The starting design is an 86-residue minibinder directed at a guanylate kinase-like domain-containing protein. The structures and outcomes described here all come from computation, and none has been measured.

Target: MHRTVQVPPDTTTSAAADNPSIKVPDDKGLKHVTSNASDSESSYRSQEEYVLSYEPVTQQEVNYTRPVIILGPMKDRINDDLISEFPDKFRSCVPHTTRLKRDDEVDARDYHFVMSREQMEKDIQDHKFIEAGQYNNHLYGTSVQSVREVAEKGKHCILDVSGNAIKRLQSTMLYPIAIFVKPKSVENILEINKRLTEDQGRKMFDRAMKLKQEFTEHFTAIVQGDSLEEIYNTVKIIIEEQSGPFIWVPAKEKL

Starting design: GLKKFLEKRRKNSIEEYKKILEIALKSGIRLHINQRFDPEEIEEVLKSAESEEERKEYEREINEFEEEVMKELKEIREEFEKKYSQ

The binder's short strand, L31 to N34, pairs through its backbone with the target's strand at A132 and Q134. Its first helix runs from target N136 and N137, past R117 and E121, to R168, while binder I20, I23 and I29 supply hydrophobic contacts. Binder D38 and E40 form salt bridges with target R102, and the strand and third helix meet the target's N-terminal segment around D10 to T12. Each trial modifies the best design so far, called the reference.

The first trial combines S27Q, R30V and N34T. At the end of the first helix, S27 has a backbone hydrogen bond with target R168. Loop residue R30 forms a salt bridge with target D10, and strand residue N34 touches target T11 and Y135. With these substitutions, the binder is predicted to grip more loosely than the reference. Q27 reaches target Q125 and H127, and V30 and T34 preserve the strand pairing, but several contacts with D10 to T12 disappear, as does the salt bridge from binder E40. These losses may outweigh the gains, though no single substitution can be blamed.

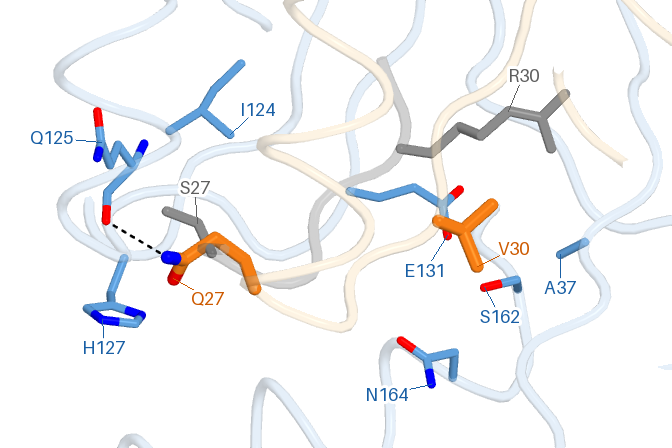
R30V and S27Q near target Q125, H127, E131, S162 and N164, with old side chains in gray, new ones in orange and target residues in blue. Dashes in these pictures mark polar contacts in a single prediction; the discussion ignores those that don't recur across predictions.

The second trial makes I33Y in the strand, where isoleucine bonds through its backbone to target T11 and lies against T12 and Q134. Predicted binding drops. Tyrosine only grazes Q134, and binder H32, M70 and R77 also lose contacts with the N-terminal segment. In this arrangement, the larger ring seems to unsettle that segment.

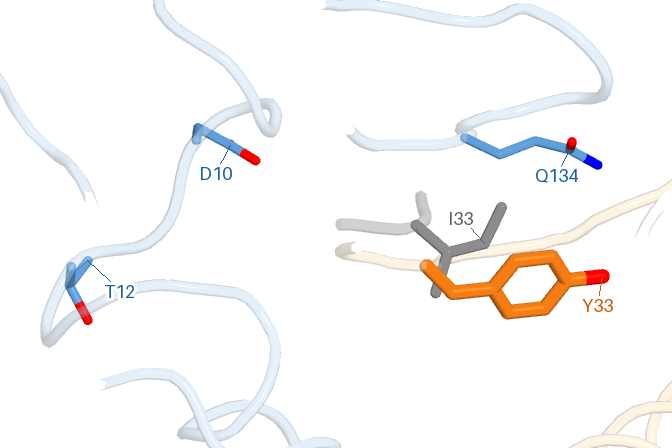
I33Y with target D10, T12 and Q134.

The third trial makes K19Y in the first helix, replacing a lysine that lies along target E121 and forms a salt bridge with it. The binder is expected to bind far worse. It can no longer be placed reliably on the target, so its contacts are unknown, but losing the positive charge beside E121 is a plausible cause.

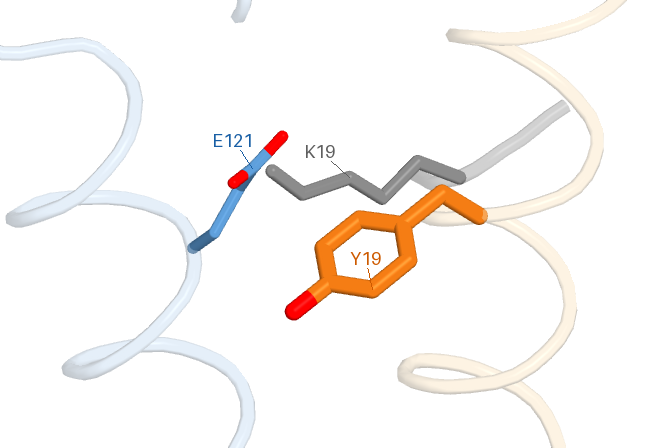
K19Y with target E121.

The fourth trial combines S13N, E16N and I29V. In the first helix, S13 hydrogen-bonds to target N137 and E16 forms a salt bridge with target R117. In the following loop, I29 touches target I124 and F129 to E131. Carrying all three, the binder is predicted to bind better, and it becomes the reference. Both asparagines hydrogen-bond to N137, while V29 settles among I124, E131, A132 and R168. The salt bridges from binder positions 16 and 30 are gone. Amides can both donate and accept hydrogen bonds, which may suit N137, but the credit belongs to the set.

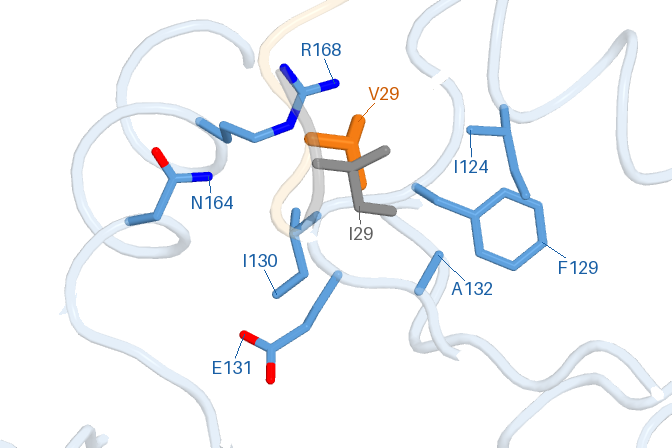
I29V with target I124, F129, I130, E131, A132 and R168.

The fifth trial makes Y17F, removing the hydroxyl from a first-helix residue that skims target R117 and Q134. This yields a binder predicted to grip about as firmly as the reference. Phenylalanine rests against Q134, and binder Q35 gains a hydrogen bond to target N136. The hydroxyl appears to contribute little, and tyrosine stays.

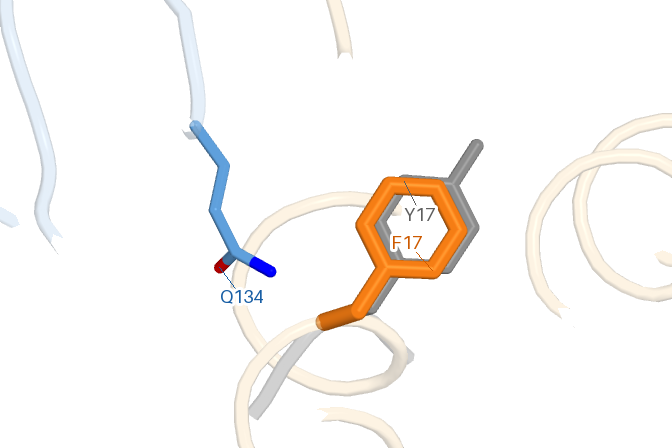
Y17F with target Q134.

The sixth trial makes I33E. In the current reference, this isoleucine only brushes target Q134. Once the substitution is made, the modelled grip is looser. Glutamate lightly touches target P9 and Q134 and forms no salt bridge. An unpartnered charge may be costly here, although the contacts show no clear loss.

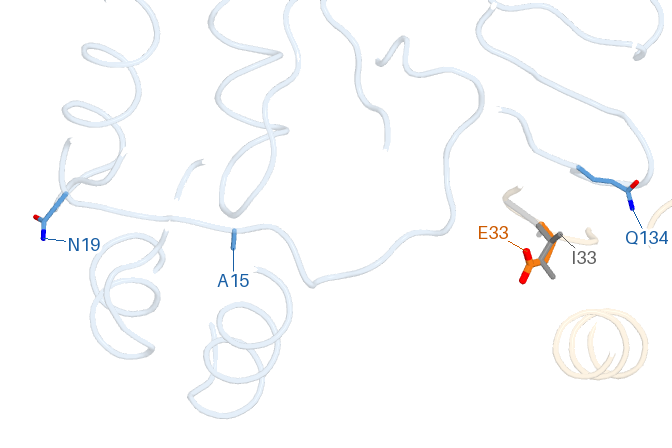
I33E with target A15, N19 and Q134.

The seventh trial combines I20V, R36F and E41P. In the first helix, I20 contacts target E121 and L139. Loop residue R36 lies against target Y135, and E41 in the second helix hydrogen-bonds to target N136. Predicted binding falls steeply, and no dependable bound arrangement emerges. Proline cannot make glutamate's side-chain bond and may distort the helix, but this trial cannot separate the three effects.

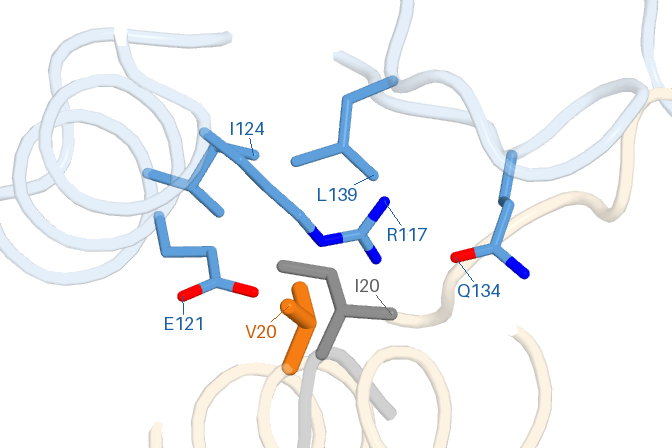
I20V, with the variant laid onto the earlier design's pose, near target R117, E121, I124, Q134 and L139.

The eighth trial returns to I33Y, now on the reference containing N13, N16 and V29, where I33 has just its light contact with target Q134. The binder is expected to bind better, and Y33 is carried forward. The ring skims Q134 and Y135, binder Y17 rests against Q134, and binder Q35 bonds to N136. These modest gains also appear in less successful variants, so they explain little. The reversal from the second trial probably reflects context: position 33 no longer has contacts with target T11 and T12 to lose.

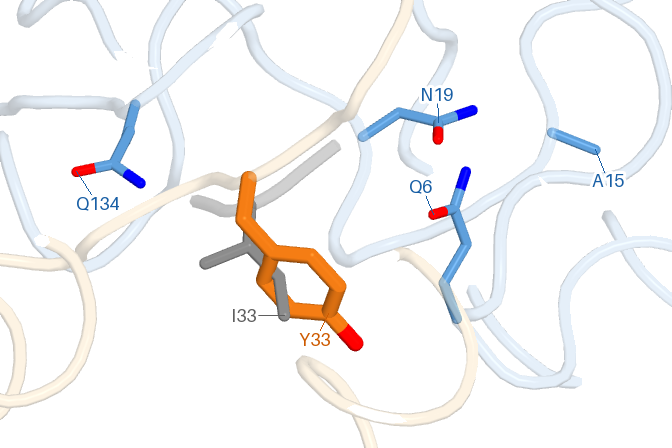
I33Y with target Q6, A15, N19 and Q134.

The ninth trial makes K19F, again replacing the lysine paired with target E121. Carrying it, the binder is predicted to bind worse than the reference. The ring still touches E121 but cannot form the salt bridge, and binder I23 loses its own contact with E121. Together with K19Y, this suggests that aromatic surface is a poor replacement for charge here.

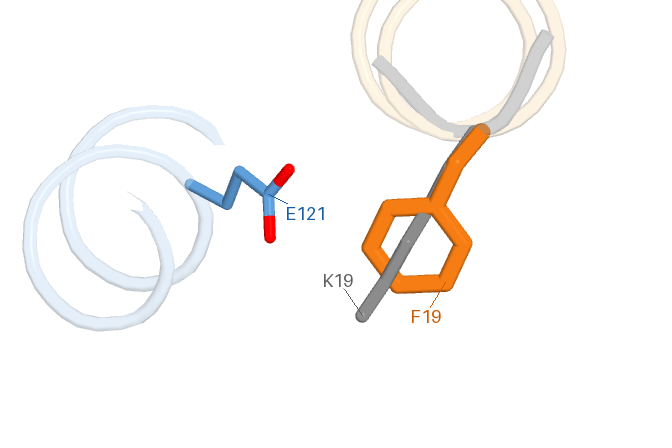
K19F with target E121.

The tenth trial makes L73F in the third helix, where leucine has no consistent contact with the target. This yields a firmer computed grip and a new reference. Phenylalanine just reaches target Q134, which is too little to explain the gain. The larger side chain might improve the binder's own packing.

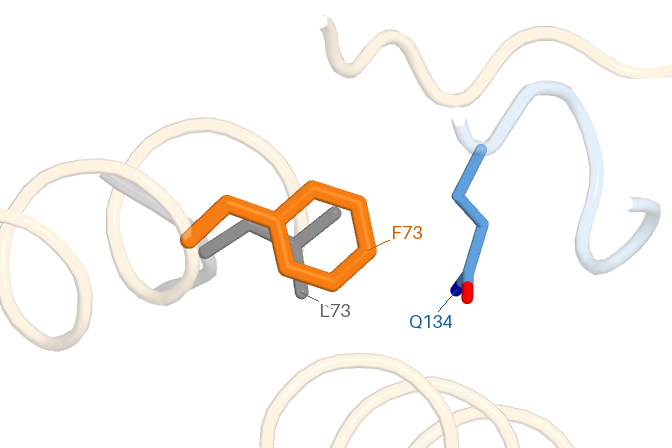
L73F with target Q134.

The eleventh trial makes I20V alone, shortening the side chain that meets target E121 and L139. The binder is predicted to grip about as tightly as the reference, which keeps I20. Valine maintains both contacts, so either branched hydrophobic residue seems adequate. The seventh trial's large drop therefore probably involves R36F, E41P or the combination.

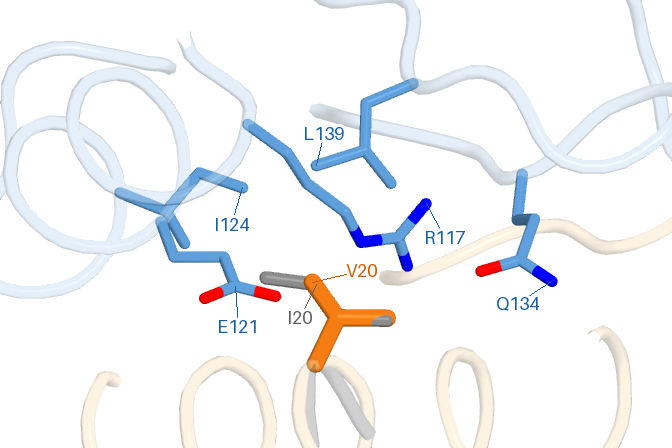
I20V with target R117, E121, I124, Q134 and L139.

The twelfth trial makes F37I in the loop after the strand, where phenylalanine only grazes target N136. Predicted binding drops sharply. Isoleucine grazes the same residue, but the binder moves on the target: N13 and Y17 lose their contacts with target Q134, and Q35 loses its bond to target N136. The ring may act as a brace that positions these residues.

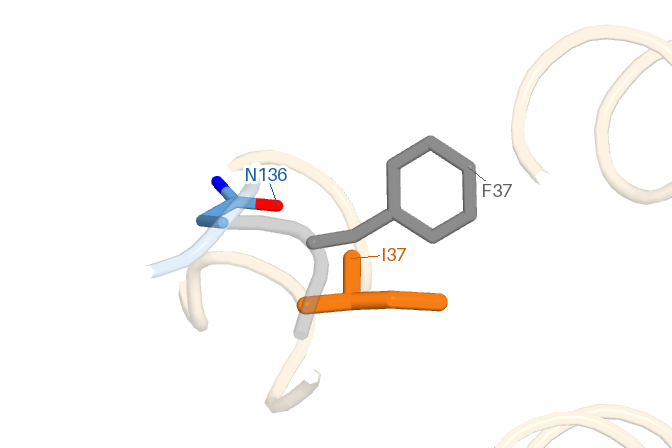
F37I with target N136.

The thirteenth trial combines N12E, I20V and Q35M. In the first helix, N12 brushes target N137 and I20 meets target E121 and L139, while loop residue Q35 hydrogen-bonds to target N136. The binder is expected to bind about equally well, and the reference stands. E12 and V20 keep their predecessors' contacts, and M35 lies against N136 without bonding. The binder repositions, with N13 switching to the backbone of N137, R36 gaining contact with target Y135, and G28 losing a bond to target N164. Gains and losses may roughly cancel.

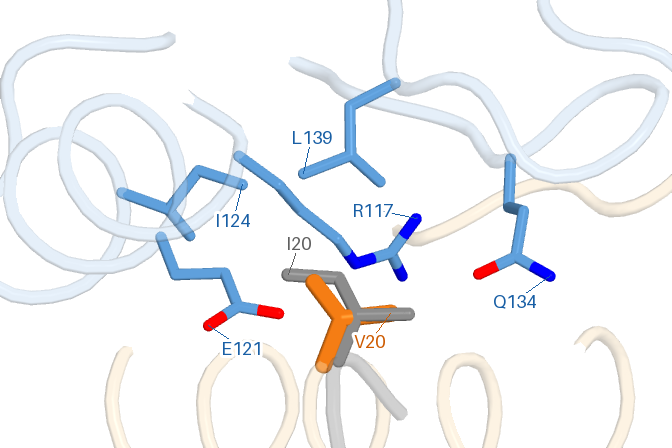
I20V, from the combined variant, with target R117, E121, I124, Q134 and L139.

The fourteenth trial revisits Y17F, with the tyrosine now resting against target Q134. The modelled binding resembles that of the reference, which is retained. Phenylalanine keeps the contact, although binder N13 loses a backbone hydrogen bond with Q134. Again the hydroxyl seems dispensable.

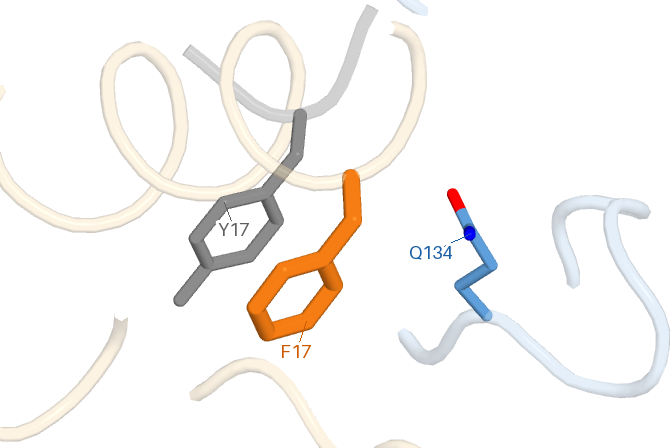
Y17F with target Q134.

The fifteenth trial makes N12E alone, at a position that just touches target N137. This yields a binder predicted to grip about as firmly, and the substitution is not kept. The binder sits somewhat differently, but glutamate makes the same glancing contact, suggesting a tolerant position at the edge of the interface.

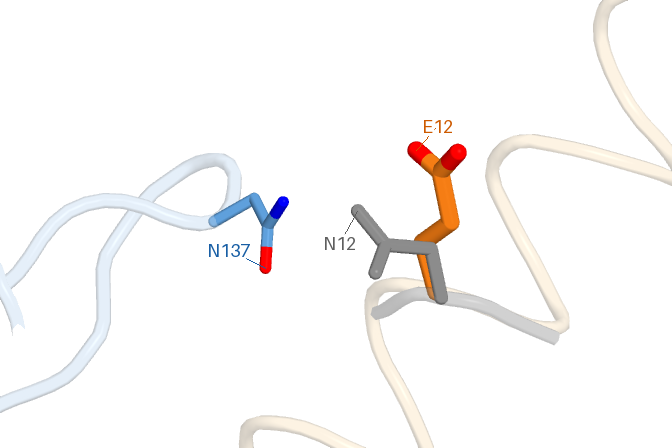
N12E with target N137.

The best design overall comes from the tenth trial and carries S13N, E16N, I29V, I33Y and L73F. It is predicted to bind far better than the starting design, with a confidently modelled interface.

Final design: GLKKFLEKRRKNNIENYKKILEIALKSGVRLHYNQRFDPEEIEEVLKSAESEEERKEYEREINEFEEEVMKEFKEIREEFEKKYSQ

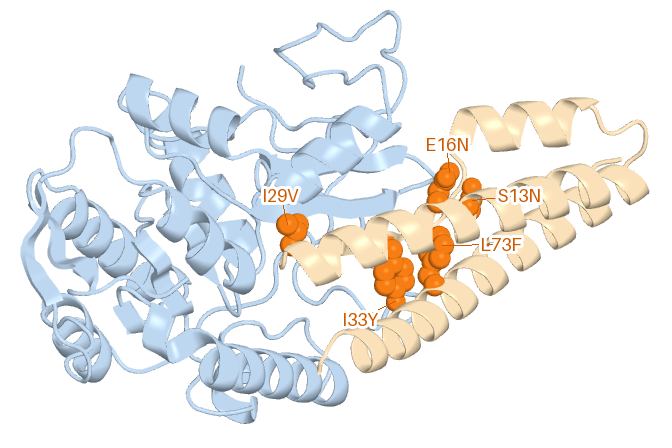
The whole final complex, with the target in pale blue, the binder in pale orange and side chains that differ from the start as orange spheres.

For this target, the predictions favor a binder whose residues 30 to 34 pair through their backbone with target A132, Q134 and N136. Polar side chains at binder positions 9, 13, 16, 35 and 41 meet target N136 and N137, with the asparagines at 13 and 16 supported only as a set with V29. Branched hydrophobic residues at 20, 23 and 29 cover the surface around target I124 and L139. Binder K19 and D38 supply opposite charges for target E121 and R102. Aromatic residues are favored at 37 and 73, and at 33 once that position no longer holds the target's N-terminal segment. Positions 12, 17 and 20 tolerate the modest changes tried. The predictions argue against an aromatic ring at 19, glutamate at 33, isoleucine at 37, and introducing R36F and E41P together.